Student: A phenylalanine sits on a target strand that pairs with the binder's own. It belongs to an Xcc1710-like domain-containing protein from Maricaulaceae, perhaps shown here as a single domain.

The target is: MASELRVPAIDAFGDGGFRIGGVRKDGATLILDGAARAWTGAPDSPAGLAPEHFDDLIGARLRPDVVVLGAGARLVHPPADVRRAFREAGIGLEVMDTGSACRAYNLLASEARRVYAALLPV

The starting 70-residue minibinder is: SDEEEFRAYKAASEVIAKYIAKAYESVPSEGGELRLKPKELSEEEKREIREGIEEFWRMREAIHEKFKNQ

A model of the two together, with the target as the first chain:
């Protein structure tokens, strides 16, 4: 019932960043363990992604069921070795444009399911 | 196969995409941001979204089981 989770954890996106819990985060952002942090080393586009960019998510103390990847202005799939790394870790990877990724994160995150996010800005 | 896994993955993604559109709208705000506004939903609409989320998770579990050893 948690108020149906109507108040989004991610309040806004755009202008090169995100607003999370009312607080502005500029640049690429990771969300895990209930907190947002800078996604250090994130490339400008998904084509530059490699498995090591996801070390904090894949190696998180509390393993997620799914990571939502916000790929920027439009859906661009990361290289195949990224999907392989997530499969081998037993973690789902959902790839979308960043706006849709923010919505998906807000909708899917719950007590019963652990969802993290890796978000490229728009 | 990788092709089968990718198709199954896309099917699950299509399920959740449908419910994303039902739950939130984007509203321009100052500074060039888009604010994510929860839609006002009836109890029936909330139930439909919850059921869709559960369908998504069932599909992801099935994909994992089918392809975990491939």
């Amino acid at each position: 019932m948690a108020s149906e989770l109507r108040v989004p954890a991610i309040d806004a996106f755009g202008d090169g960043g995100f607003r999370i819990g009312g607080v502005r985060k500029d640049g690429a952002t990771l969300i895990l363990d209930g907190a947002a942090r800078a996604w250090t080393g994130a490339p400008d586009s998904p084509a530059g992604l490699a498995p090591e960019h996801f070390d904090d998510l894949i190696g998180a103390r509390l393993r997620p069921d799914v990571v939502v990847l916000g790929a920027g202005a439009r859906l661009v799939h990361p290289p195949a070795d990224v999907r392989r790394a997530f499969r081998e870790a037993g973690i789902g990877l959902e790839v979308m444009d960043t706006g849709s990724a923010c919505r998906a994160y807000n909708l899917l995150a719950s007590e019963a399911r652990r969802v993290y996010a890796a978000l490229l800005p728009v | 196969s990788d092709e089968e896994e990718f198709r199954a993955y896309k099917a699950a993604s299509e399920v959740i995409a449908k419910y994303i559109a039902k739950a939130y709208e984007s509203v321009p705000s100052e500074g060039g941001e888009l604010r994510l506004k929860p839609k006002e939903l009836s109890e029936e609409e909330k139930r439909e979204i919850r059921e869709g989320i559960e369908e998504f998770w069932r599909m992801r579990e099935a994909i994992h089981e089918k392809f975990k050893n491939q």

How are its variants judged?

Tutor: Every structure is a model, and every effect on binding is computed from those models, not measured. Each variant is compared with the incumbent, the best design so far.

Student: What does W57F do, in the binder's second helix?

Tutor: Computed binding holds level, so the start remains the incumbent. Trp57 lies against the target's Asp65, Val66, Leu108, Arg113 and Val115. Phenylalanine keeps all but Val115, suggesting that a smaller ring covers this patch adequately.

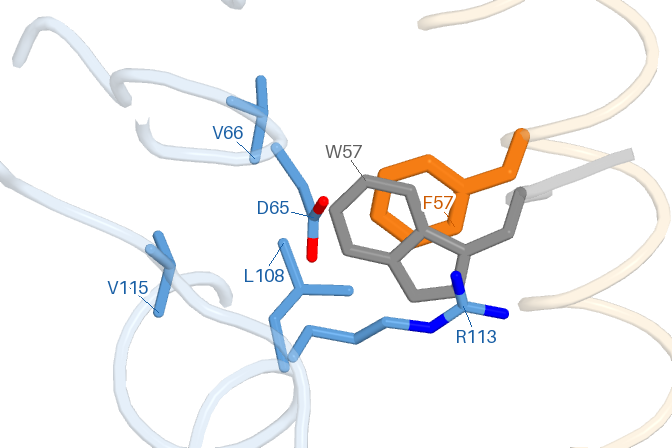
W57F beside Asp65, Val66, Leu108, Arg113 and Val115, with the old side chain gray, the new one orange and target residues blue. Dashes in these pictures mark polar contacts in a single prediction; the discussion ignores those that don't recur across predictions.

Student: And E33W, in the second strand?

Tutor: The prediction is about even, and Glu33 stays. Tryptophan trades salt bridges with the target's Arg19 and Arg24 for packing against those arginines, Phe13, Gly14, Asp15 and Phe18. The broader contact may offset the lost charge pairing.

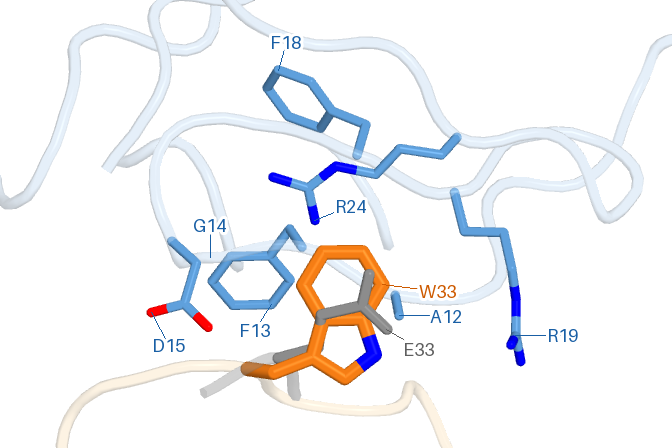
E33W with target residues including Phe13, Phe18, Arg19 and Arg24.

Student: How does F56R fare, in the second helix?

Tutor: It comes out far behind in the prediction. Phe56 rests on the target's Glu94 and Leu108, whereas arginine forms a salt bridge with Glu94 and leaves Leu108. A charge pair apparently cannot replace that nonpolar cover.

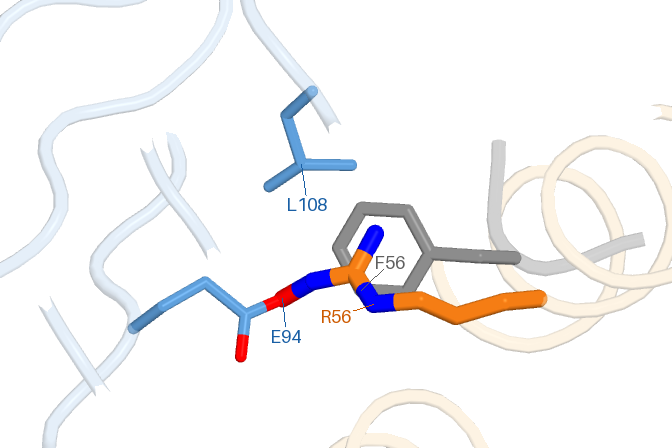
F56R beside target Glu94 and Leu108.

Student: What about W57Q?

Tutor: Computed binding goes down. Glutamine hydrogen-bonds to the target's Arg113 but gives up the rest of tryptophan's patch, including Val66, Leu108 and Val115. That bond seems too little compensation.

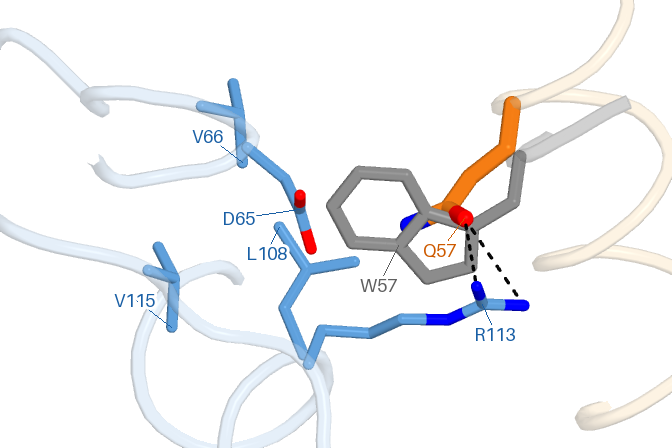
W57Q with target Asp65, Val66, Leu108, Arg113 and Val115.

Student: And W57R?

Tutor: This also falls behind in the prediction. Arginine loses the same packing and places a positive charge near the target's Arg113, which probably adds repulsion. The binder keeps Trp57.

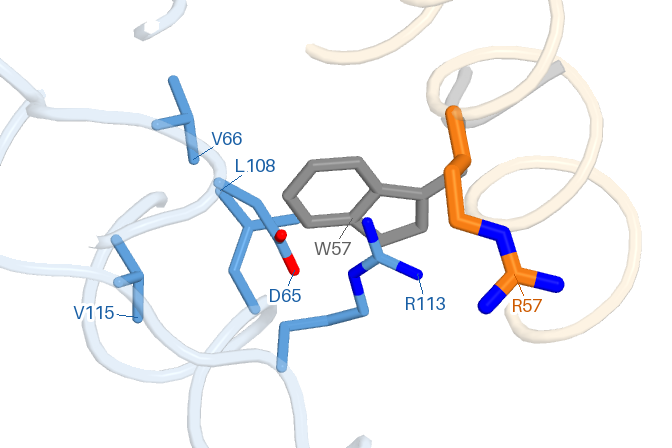
W57R among target Asp65, Val66, Leu108, Arg113 and Val115.

Student: What happens with I20M, in the first helix?

Tutor: Computed binding is essentially unchanged, so the incumbent stands. Ile20 touches the target's Arg103 and Ala104. The longer, flexible methionine also reaches Met96 and Ser100, with no evident benefit.

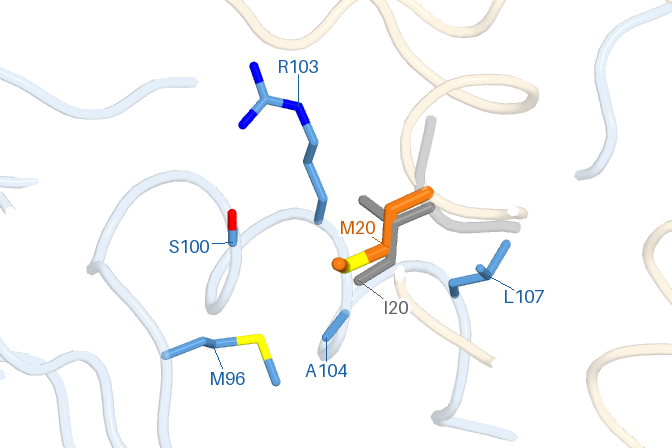
I20M near target Met96, Ser100, Arg103 and Ala104.

Student: How about F56N?

Tutor: The variant comes out behind in the prediction. The short, polar asparagine makes no lasting contact with the target, where phenylalanine covers Glu94 and Leu108. Again, the missing ring is the likely cost.

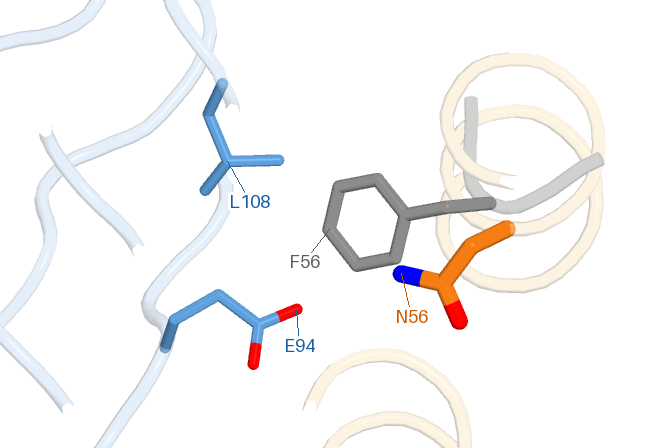
F56N with target Glu94 and Leu108.

Student: What does L36V do, in the second strand?

Tutor: Computed binding goes up, making this the incumbent. Leucine touches the target's Ile10, Phe13, Cys102 and Arg103. Valine packs against just Asp11 and Phe13, preserving the backbone hydrogen bond to Asp11. The contacts alone don't explain the gain, but valine branches close to the backbone and favors strands, so it may steady the pairing.

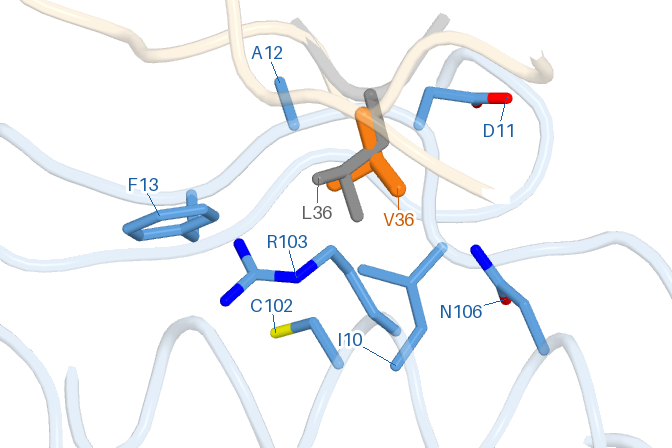
L36V among target Ile10, Asp11, Phe13, Cys102 and Arg103.

Student: And L34V, in that same strand, together with F56V?

Tutor: Computed binding drops sharply, and neither is kept. Val34 retains leucine's backbone hydrogen bond and packing with the target's Phe13. Val56 has no stable target contact, and the binder's Ser13 and Ile16 lose their hold on target Glu94 and Leu108, respectively. Earlier variants make position 56 the suspect, though this pair cannot separate the effects.

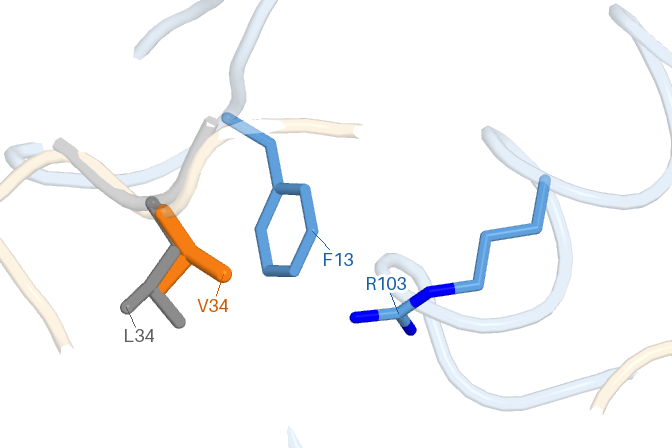
L34V beside target Phe13 and Arg103.

Student: What of G31N in the loop, with R60K in the second helix?

Tutor: They draw level in the prediction and are not carried forward. Asn31 only grazes the target's Asp15 and Arg19. Lys60 preserves arginine's salt bridge to target Glu94 while losing contact with Val66 and Gly92, so charge may be what matters most there.

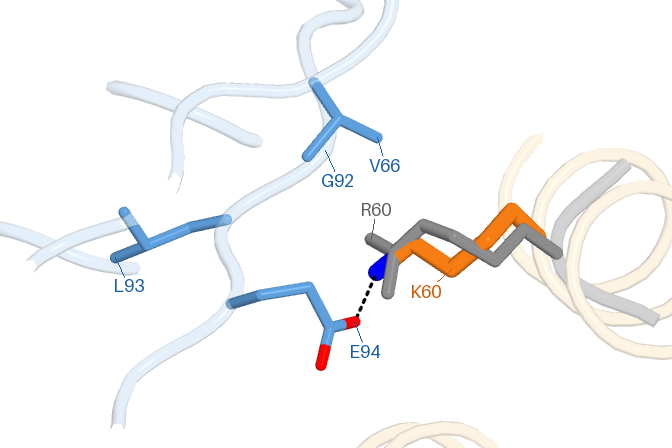
R60K with target Val66, Gly92, Leu93 and Glu94.

Student: How does E5W do, early in the first helix?

Tutor: It ends up behind in the prediction. Glu5 forms a salt bridge with the target's Arg87, while tryptophan lies against Arg83 and Arg87. This positive patch seems to prefer an acid at position 5, even though the binder's Asp2 picks up a bridge to Arg87.

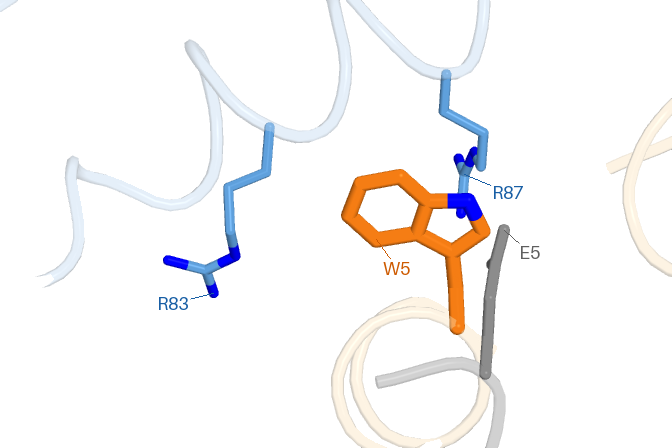
E5W beside target Arg83 and Arg87.

Student: And Y9N in the first helix, with I53V in the second?

Tutor: The pair comes out ahead in the prediction, and both join Val36 in the incumbent. Tyr9 has no persistent target contact, and Asn9 merely brushes the target's Arg83. Val53 sits on target Leu107, as isoleucine does. Elsewhere, the binder's Val36 gains contact with target Ile10 and Arg103, while its Tyr24 loses target Asn106 and Leu107. These shifts offer no clear explanation, and neither substitution can be credited alone.

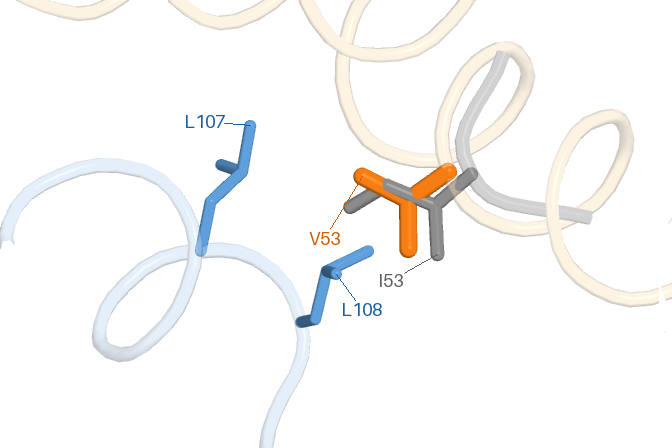
I53V near target Leu107 and Leu108.

Student: What happens with I20A?

Tutor: Computed binding rises, and Ala20 enters the incumbent. Alanine keeps isoleucine's contacts with the target's Arg103 and Ala104 and adds Leu107. The binder's Ser13 also gains packing and a backbone hydrogen bond with target Glu94. Perhaps a small, helix-favoring residue lets the helix settle more closely than isoleucine or methionine allows.

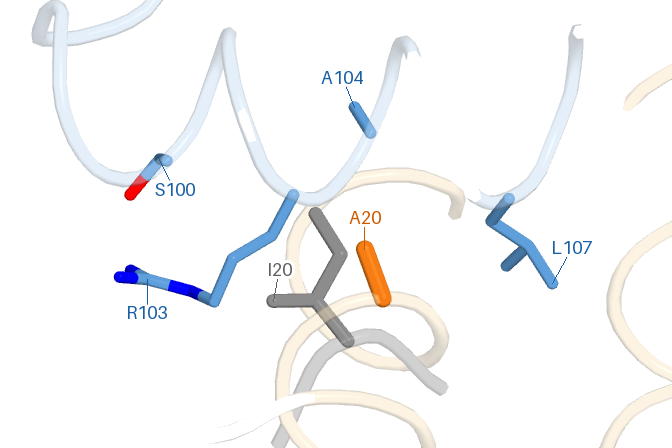
I20A with target Ser100, Arg103, Ala104 and Leu107.

Student: How about V53R?

Tutor: It is a tie in the prediction, so Val53 stays. Valine now touches the target's Leu107 and Glu111. Arginine loses Glu111 but still lies on Leu107 and hydrogen-bonds to its backbone, plausibly an even exchange.

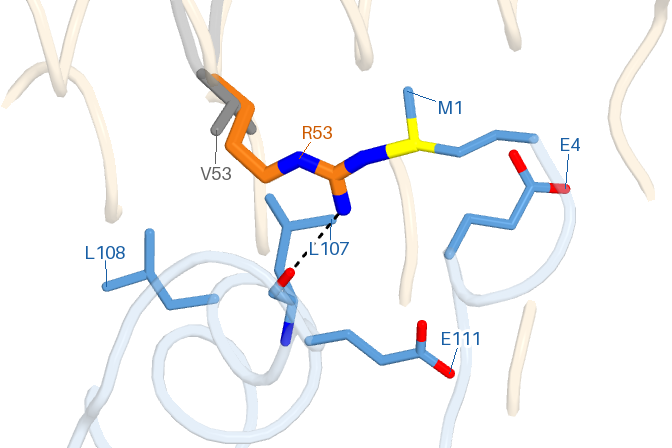
V53R beside target Leu107, Leu108 and Glu111.

Student: And W57D?

Tutor: Computed binding stays about the same, and Trp57 remains. Aspartate gives up tryptophan's packing but forms a salt bridge with the target's Arg113, while the binder's Glu61 loses its own. Opposite charge may compensate in a way glutamine and arginine cannot, although those variants come from a different incumbent.

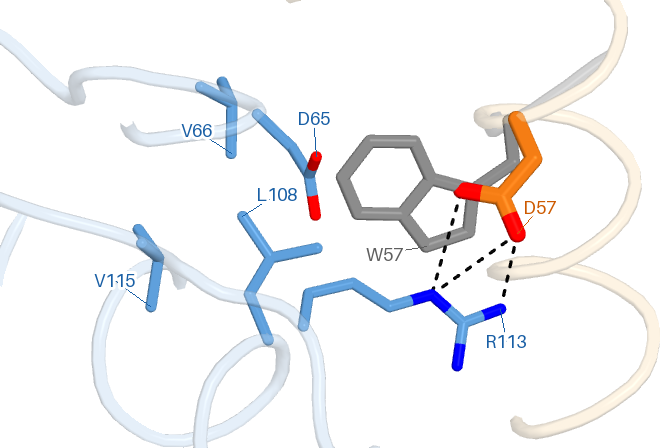
W57D among target Asp65, Val66, Leu108, Arg113 and Val115.

Student: What about F6L, in the first helix, combined with G31N?

Tutor: The variant is neither ahead nor behind in the prediction, and the incumbent holds. Phe6 touches the target's His77 and Arg83. Leucine keeps only Arg83, but the binder's Lys10 now meets His77, possibly filling in. Asn31 stays at the fringe.

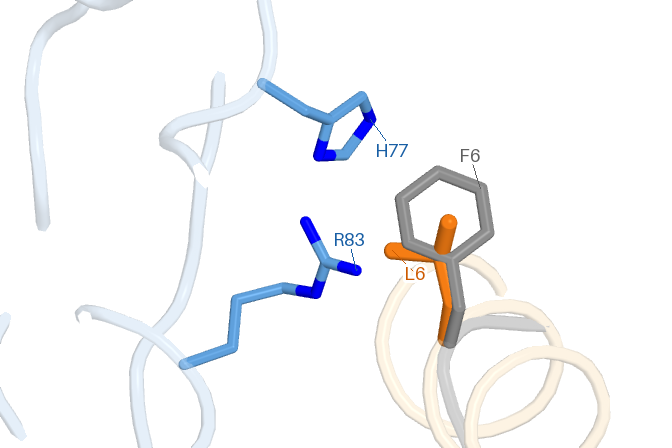
F6L with target His77 and Arg83.

Student: And G31N alone?

Tutor: Computed binding hardly moves, so Gly31 stays. Glycine skims the target's Asp15, and asparagine skims Arg19 as well, probably too lightly to matter.

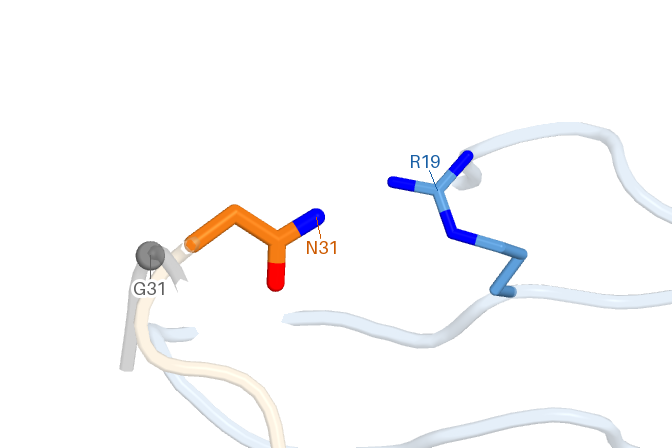
G31N near target Arg19.

Student: Which design is best overall?

Tutor: The incumbent carrying Y9N, I20A, L36V and I53V, which comes out far ahead of the start in the prediction and has a confidently modelled interface.

Its sequence is: SDEEEFRANKAASEVIAKYAAKAYESVPSEGGELRVKPKELSEEEKREIREGVEEFWRMREAIHEKFKNQ

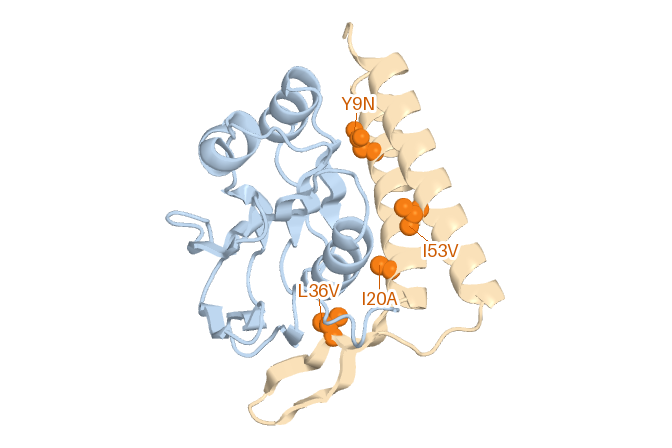
The final complex, with the target pale blue, the binder pale orange and side chains that differ from the start as orange spheres.

Student: So what does this target want from a binder?

Tutor: The predictions favor a strand whose backbone pairs with the target's Phe13 and Asp11 through binder positions 34 and 36, with valine preferred over leucine at 36. Against the target helix bearing Arg103 and Leu107, they favor a small alanine at 20, with the binder's Tyr24 packing alongside. Position 53 accepts either valine or arginine, both reaching Leu107.

In the second helix, they favor phenylalanine at 56 over target Glu94 and Leu108. Position 57 suits an aromatic ring, or an aspartate paired with target Arg113. Complementary charges complete the modelled interface: a positive residue at 60 for target Glu94, and an acid at 5 for target Arg87.

The substitutions to avoid are arginine, asparagine and probably valine at 56, glutamine or arginine at 57, and tryptophan at 5. Simply reaching more of the target, as methionine at 20 and tryptophan at 33 do, brings no predicted gain.